# Reading a nanobody interface on a SAF domain-containing protein

The surface covered by this nanobody was a patch of loops, strands and a short helical stretch on a SAF domain-containing protein from Nitrospiraceae.

Target sequence: MLIEALVPLQVKLPERELTVEAGQSVNLPEELAFKLLERAAGKVRVVTPPVLADLIPGAKIFWNSPLFGQCTGEIALPPENGWLVVHSHSVTGNLALVNLDWVGQVK

Starting nanobody: QVQLQESGGGLVQPGGSLRLSCAASGSTFSIQEMGWYRQAPGKQRELVAAIESGGNTNYADSVKGRFTISRDNAKNTVYLQMNSLKPEDTAVYYCTALLMFEKDLYWGQGTQVTVSS

Predicted starting complex, target first:
């Protein structure tokens, strides 16, 4: 799982310590990545480069909203100009506009 | 483009209340969500509260039950009612807005809230 540091961080791994500057990304095992996301909320974000072939209608997606945190939904329309239309599970019965930069993982 | 104007900050004793206001101007029809971040000395900015156009709200755990966000759509203004204030609520409070088709937040100038005896 690719994690971007929003501030300078030191990430303690079982075998070593890693220094990550603001704006740098590090690829972590999912267990460590989830612990970092939980413990350092607001200091890191998930970065998953979107693979356009995976961003198809009906695919399940989660994203990190700047004001609403982690949200989930299903893709309604393919991406256009860096944006998805999503059937949001986090907002009752509504379509949401989701920027690809917010996307955490496509399943 | 939008401009965000905060007001209502100040000095208050522990247990007191303040009401912050944020008026939006400019291309306000594009605003999808509005909210508040705060930054205490030596700490990162953190989300406090948010409200989206359908009325759904989000709160940080540290303020749930004490703070209430509300919106006046006719005035493009959001309010943060802060009750039962604690010294740890001392921070600069920033109004924020998320616009349609813009991935980054717009930020106000900030208003100081100080909770001290």
């Amino acid at each position: 799982m690719l994690i971007e540091a929003l501030v300078p961080l030191q990430v303690k791994l079982p075998e070593r310590e890693l220094t990550v500057e603001a704006g740098q990304s590090v690829n972590l095992p999912e267990e460590l990545a989830f612990k970092l996301l939980e413990r350092a909320a607001g200091k890191v974000r998930v970065v998953t480069p979107p693979v356009l072939a995976d961003l198809i209608p009906g695919a399940k997606i989660f994203w990190n909203s700047p004001l609403f945190g982690q949200c989930t939904g299903e893709i309604a329309l393919p991406p256009e100009n860096g944006w998805l239309v999503v059937h949001s599970h986090s907002v009752t019965g509504n379509l949401a506009l989701v920027n690809l930069d917010w996307v955490g993982q496509v399943k | 483009q939008v401009q965000l104007q905060e007001s209502g900050g100040g000095l208050v004793q522990p247990g007191g209340s303040l009401r912050l206001s944020c008026a939006a101007s400019g291309s306000t029809f594009s605003i999808q969500e509005m909210g508040w971040y705060r930054q205490a000395p030596g700490k990162q900015r953190e989300l406090v509260a948010a409200i989206e156009s359908g009325g759904n709200t989000n709160y940080a755990d540290s303020v749930k039950g004490r703070f209430t966000i509300s919106r006046d759509n006719a005035k493009n203004t959001v309010y943060l009612q802060m009750n039962s204030l604690k010294p740890e609520d001392t921070a600069v409070y920033y109004c924020t807005a998320l616009l349609m088709f813009e991935k980054d937040l717009y930020w106000g100038q900030g208003t100081q809230v100080t909770v001290s005896s």

Numbering runs sequentially along each chain, without antibody-specific conventions. All structures and changes in binding described here were predicted, not measured. Each candidate added substitutions to the best design so far, called the reference, and was compared with it.

## 1. Glu102→Leu and Lys103→Asn

In the binder's CDR3, Glu102 only grazed target Trp83 and Trp102. Lys103 lay against target Asn99, Asp101 and Trp102, forming a salt bridge to Asp101 and a backbone hydrogen bond to Trp102. Predicted affinity declined sharply from the starting design, which remained the reference. No reliable pose emerged. Losing the salt bridge was a plausible cause, but the two substitutions could not be separated.

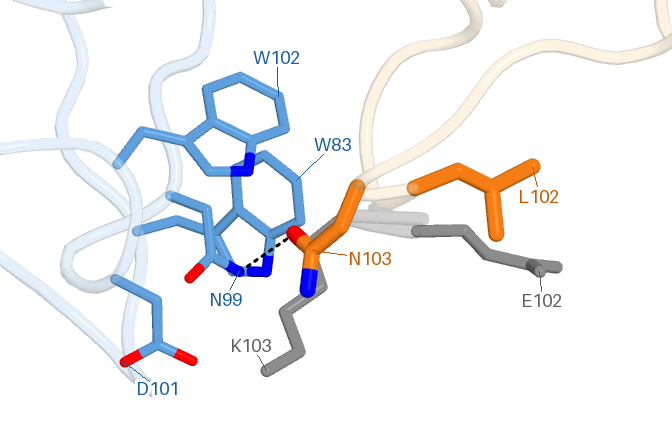
Lys103→Asn and Glu102→Leu near target Trp83, Asn99, Asp101 and Trp102, with old side chains gray, new ones orange and target residues blue. Each close-up shows one of several predicted models, with close polar atoms joined by dashes; the text follows the consensus of the predictions, so the two can differ.

## 2. Asn58→Arg

Asn58, in CDR2, touched target Phe68 and hydrogen-bonded to the backbone of Leu67. The Arg variant was predicted to bind more favorably and became the reference. Arg58 still touched Phe68 and now bonded to the backbones of Phe68 and Gln70, probably helped by its reach and multiple donors. Elsewhere, binder Gln32 engaged target Leu97 and binder Glu33 bonded to target Ser65, while binder Leu47 and Lys103 lost some contacts, so the gain may not have been purely local.

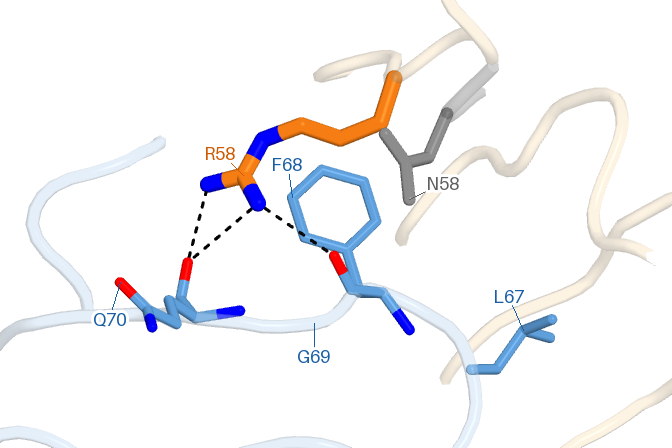
Asn58→Arg beside target Leu67, Phe68, Gly69 and Gln70.

## 3. Phe101→Ile

The binder's Phe101, in CDR3, rested on the target's strand residues Trp83 and Leu97. With Ile, predicted binding got much worse, and the reference stood. Ile touched the same two residues, so the contacts did not explain the drop. Its branching next to the backbone may have constrained the loop.

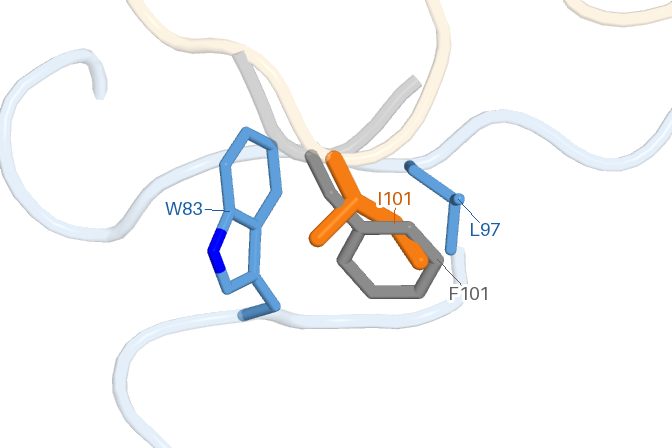
Phe101→Ile beside target Trp83 and Leu97.

## 4. Thr57→Val and Phe101→Gly

Thr57, in CDR2, scarcely reached target Phe68, while Phe101 lay on target Trp83 and Leu97. Carrying both substitutions, the modelled complex appeared more stable, and this candidate became the reference.

Val57 remained peripheral, and Gly101 gave up most of the ring's contact. Binder Lys103 regained packing against target Asp101, while binder Gln32 lost packing against Leu97. Glycine may have let CDR3 settle more comfortably, though neither substitution could be credited alone. The aromatic ring was evidently dispensable in this combination.

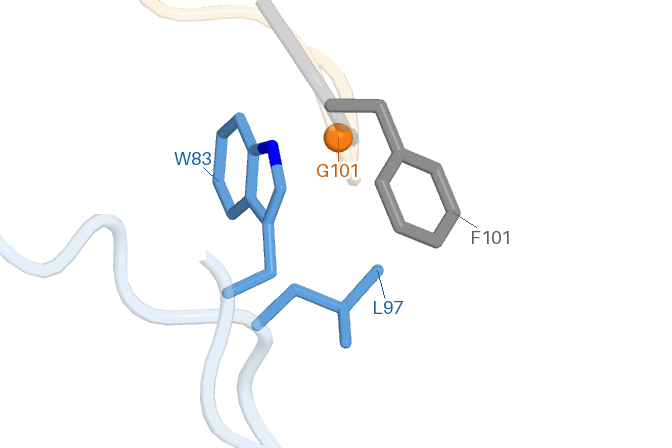
Phe101→Gly beside target Trp83 and Leu97.

## 5. Ser53→Gly

Ser53, in CDR2, made backbone and side-chain hydrogen bonds to the target's loop residue Asn94. The substitution appeared neutral for predicted binding and was not kept. Gly53 hardly touched Asn94, suggesting that those bonds had been worth little, as often happens where water can replace them.

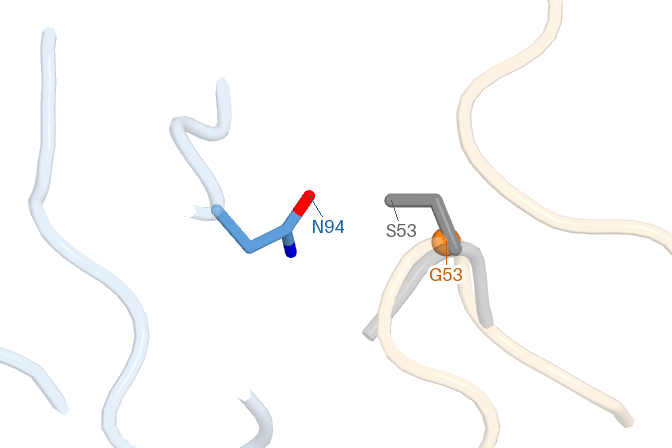
Ser53→Gly near target Asn94, with the old binder laid onto the new pose.

## 6. Gly35→Glu

Gly35, at the end of CDR1, made only glancing contact with target Leu67. Computed affinity fell far below the reference, so Glu was discarded. The variant had no dependable pose to inspect. A charged side chain may have been hard to accommodate so near the hydrophobic leucine, whether through bulk or loss of hydration.

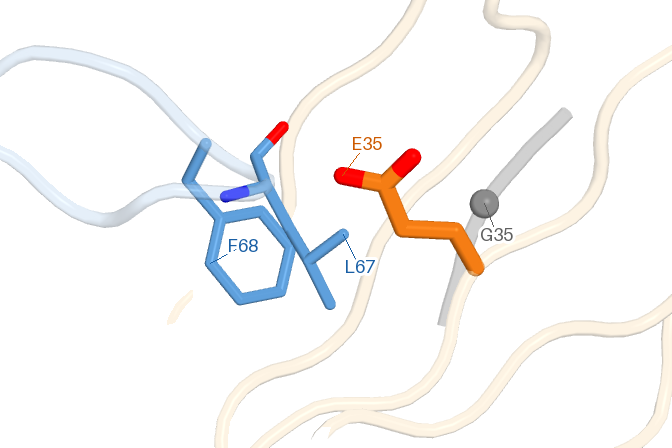
Gly35→Glu near target Leu67 and Phe68.

## 7. Gly35→Leu and Lys103→Ser

Binder Gly35 sat just off target Leu67. Lys103 by now lay against target Trp83, Asn99, Asp101 and Trp102, retaining its salt bridge. The variant was predicted to bind far less favorably and was dropped, again without a credible pose.

Either substitution could have been responsible. Both replacements of Gly35 had added bulk, and both replacements of Lys103 had removed its charge, but Lys103 was never changed alone.

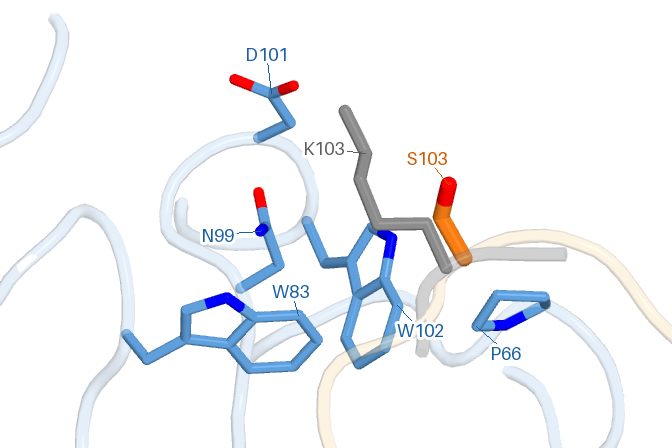
Lys103→Ser near target Trp83, Asn99, Asp101 and Trp102, with the variant laid onto the earlier design's pose.

## 8. Gly54→Ser

Gly54, in CDR2, made backbone-to-backbone hydrogen bonds with target Val91 and Thr92. With Ser, predicted binding got worse, and the reference was retained. Those bonds vanished, Ser54 merely brushed target Ser88, His89 and Asn94, and binder Asn56 lost contact with target Ser90. Even a small side chain seemed to hinder the close approach of the two backbones.

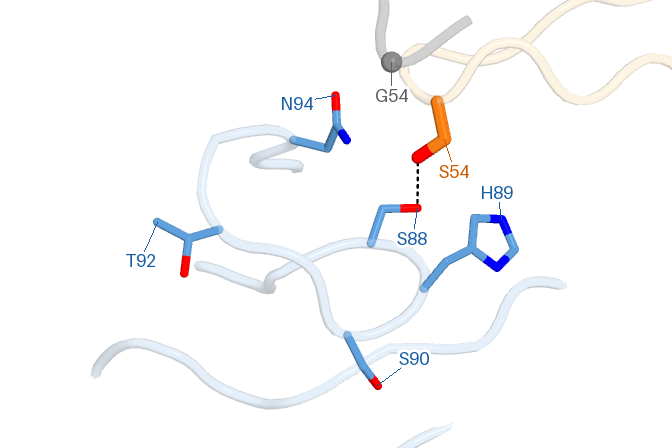
Gly54→Ser among target Ser88, His89, Ser90, Thr92 and Asn94.

## 9. Leu105→Phe

Leu105, in CDR3, sat against the target's loop residues Pro66 and Leu67. Carrying Phe, the modelled complex appeared much less stable, so Leu stayed. The ring touched both residues, but binder Leu98 lost its contact with Pro66. The larger, flatter side chain probably disturbed the packing of its neighbor.

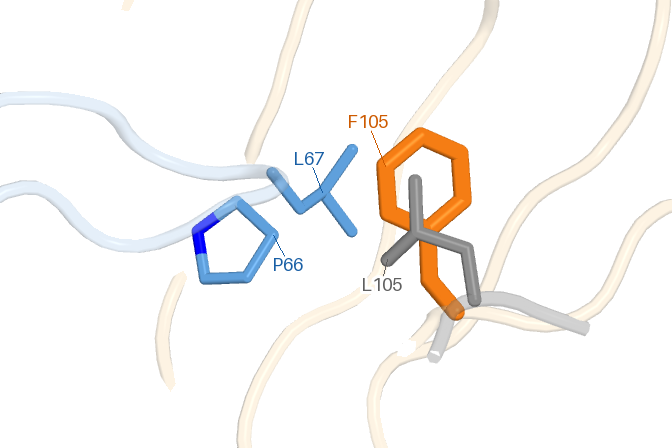
Leu105→Phe beside target Pro66 and Leu67, with the old binder laid onto the new pose.

## 10. Arg58→Asn

This candidate restored the original residue where Arg58 touched target Phe68 and bonded to the backbones of Phe68 and Gln70. The reversion appeared neutral for predicted binding, and Arg remained in the reference. Asn58 kept both Phe68 interactions but lacked the Gln70 bond, while binder Leu98 gained contact with target Leu67. Arginine's earlier advantage therefore seemed to depend on the surrounding sequence or pose.

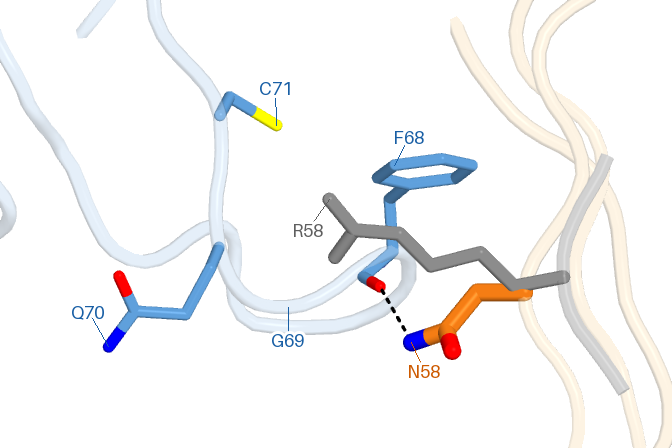
Arg58→Asn beside target Phe68, Gly69, Gln70 and Cys71.

## 11. Ser53→Asn

Ser53 still held its hydrogen bonds to target Asn94. Predicted affinity showed no real departure from the reference, which was unchanged. Asn53 only skimmed target Thr92, Asn94 and Leu95. Two different replacements had now shed those bonds without apparent cost, suggesting a tolerant position.

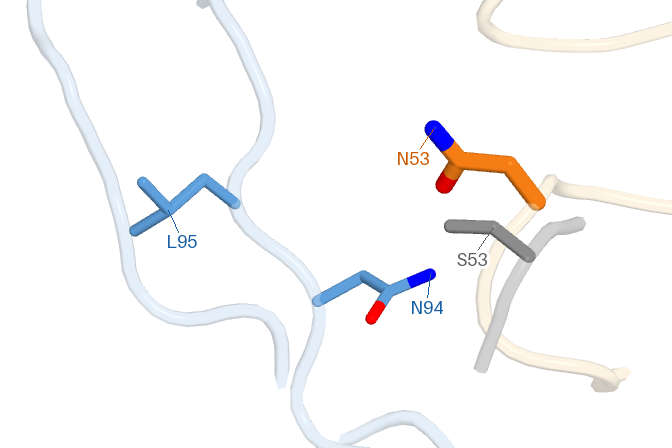
Ser53→Asn near target Asn94 and Leu95.

## 12. Gly54→Leu

Gly54 paired its backbone with those of target Val91 and Thr92. From the simulations, the Leu variant was expected to bind far less favorably and was set aside. Leu54 pressed against target Val91 and Asn94, but the backbone bonds were gone. The penalty had grown from Ser to Leu, consistent with a turn that needed glycine's small size or conformational freedom more than extra packing.

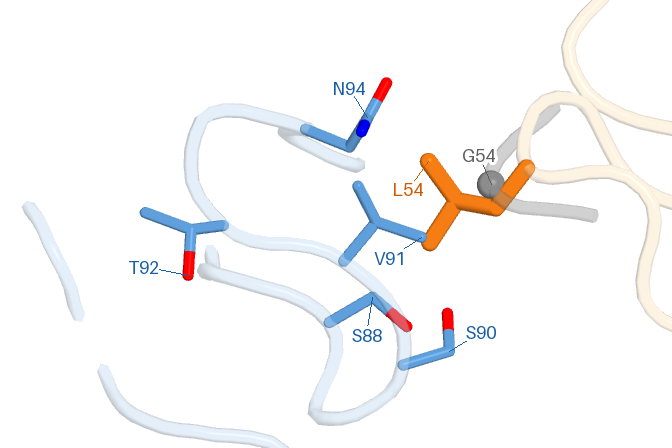
Gly54→Leu among target Ser88, Ser90, Val91, Thr92 and Asn94.

## 13. Asn56→Tyr

Asn56, in CDR2, touched target Phe68 and Ser90 and hydrogen-bonded to the backbone of Val91. With Tyr, predicted binding got better, and this candidate became the reference. Tyr56 exchanged those interactions for packing against target His89. A broad aromatic ring against histidine may have offered more than the small amide had.

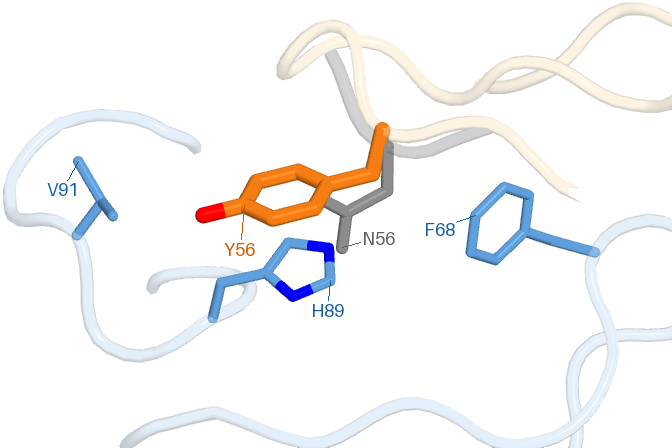
Asn56→Tyr near target Phe68, His89 and Val91, with the old binder laid onto the new pose.

## 14. Gln32→Leu

Gln32, in CDR1, lay on target Ala96 and hydrogen-bonded to the backbone of Leu97. Carrying Leu, the modelled complex appeared much less stable, and Gln was retained.

Leu32 hardly reached Leu97. Binder Tyr56 shifted from target His89 to Ser90 and Val91, while binder Thr96 and Lys103 lost contact with target Leu67 and Trp83, respectively. Although this strand carried hydrophobic side chains, its backbone apparently needed a polar partner, which leucine could not supply.

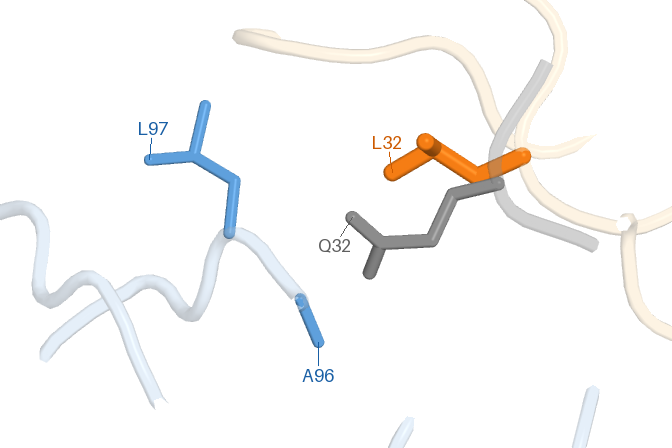
Gln32→Leu beside target Ala96 and Leu97.

## 15. Ile51→Leu and Leu98→Ile

Ile51, in CDR2, had marginal contact with target Phe68, while Leu98, in CDR3, lay against target Pro66 and Trp102. Together, the substitutions appeared to compromise predicted binding severely, and neither was kept.

Leu51 stayed marginal, and Ile98 traded Trp102 for Leu67. Binder Thr96 lost Leu67, although binder Glu52 gained a hydrogen bond to target Ser88. Losing the tryptophan contact may have mattered, but an effect of Leu51 on the binder's own packing could not be excluded.

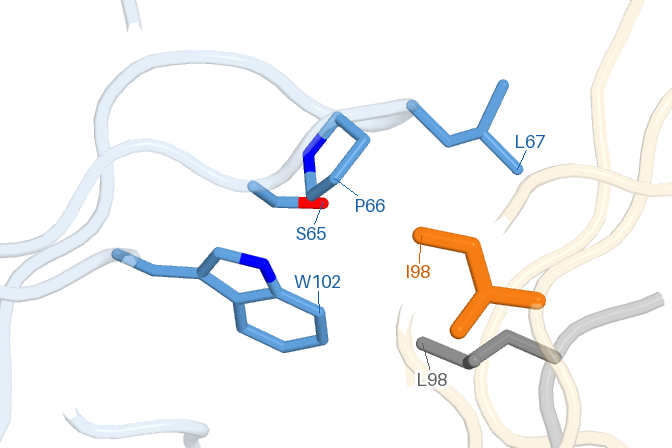
Leu98→Ile near target Ser65, Pro66, Leu67 and Trp102.

## 16. Ala50→Phe

Ala50, in CDR2, sat against target Leu67 and Phe68. Computed affinity declined steeply, leaving the reference in place. Phe50 touched the same pair, binder Glu52 gained a bond to target Ser88, and binder Leu98 reached Leu67. These contacts did not account for the decline, though a large ring could have crowded a space that a methyl group already filled.

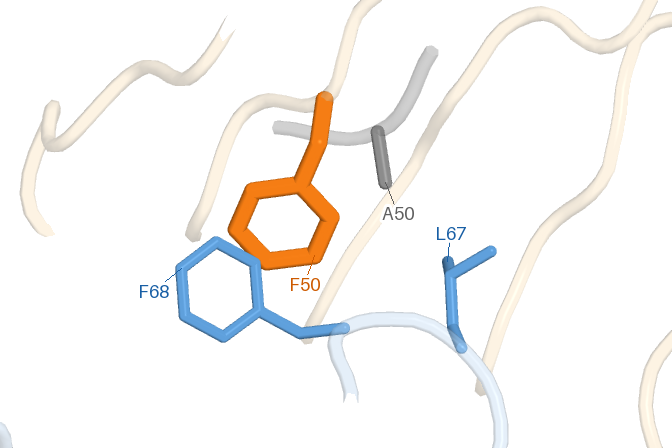
Ala50→Phe beside target Leu67 and Phe68.

## 17. Leu105→Ile

Leu105 rested on target Pro66 and Leu67. The Ile variant was predicted to bind about as favorably as the reference and was not adopted. Ile kept both contacts. Binder Tyr37 gained a bond to the Leu67 backbone, and binder Glu52 touched target His89 and bonded to Asn94, without net benefit. Set beside Phe, this suggested that the site preferred a leucine-sized aliphatic group.

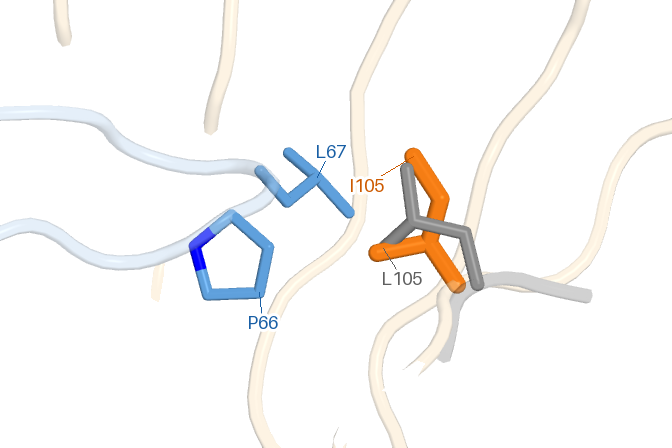
Leu105→Ile beside target Pro66 and Leu67.

## The resulting design

The best design was candidate 13, carrying Asn56→Tyr, Thr57→Val, Asn58→Arg and Phe101→Gly. It was predicted to bind far better than the starting nanobody, with moderate confidence in the modelled interface.

Final sequence: QVQLQESGGGLVQPGGSLRLSCAASGSTFSIQEMGWYRQAPGKQRELVAAIESGGYVRYADSVKGRFTISRDNAKNTVYLQMNSLKPEDTAVYYCTALLMGEKDLYWGQGTQVTVSS

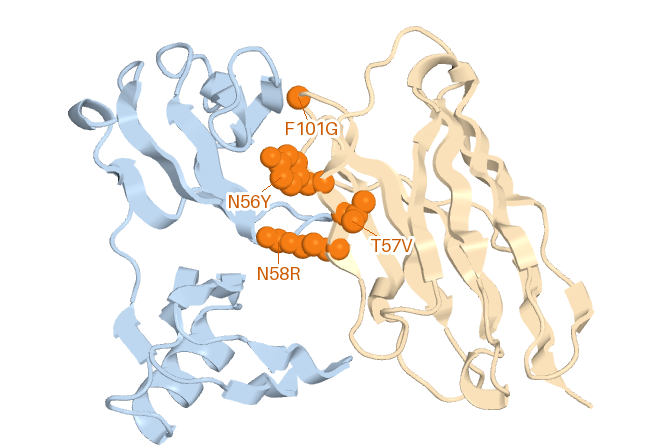
The final complex, with the target pale blue, the binder pale orange and side chains that differ from the start as orange spheres.

## What the target wanted

The predictions favored close, modestly sized hydrophobic packing around the target's Pro66–Leu67–Phe68 loop: binder Ala50, Leu98, and Leu or Ile at 105, with Gly35 left small. Binder Tyr37 and Thr96 also touched this loop, as did Glu33, but none was varied.

Around that center, they favored binder Gln32 bonding to the target's Leu97 backbone, Gly54 approaching the loop around Val91 and Asn94, and an aromatic Tyr56 against His89. Position 58 suited a hydrogen-bond donor to the target backbone, with Arg and Asn ultimately comparable. Binder Lys103 opposite target Asp101 seemed worth keeping, and Gly101 was favored together with Val57, although evidence for these came only from paired substitutions. Position 53 tolerated Ser, Gly and Asn.

The predictions argued against Phe at binder positions 50 and 105, added side chains at 35 and 54, Ile at 101, Leu at 32, and Leu51 paired with Ile98. Overall, added hydrophobic bulk was disfavored where it seemed to crowd a snug site or cost a bond to the target's backbone, with Tyr56 the exception that gave up such a bond profitably.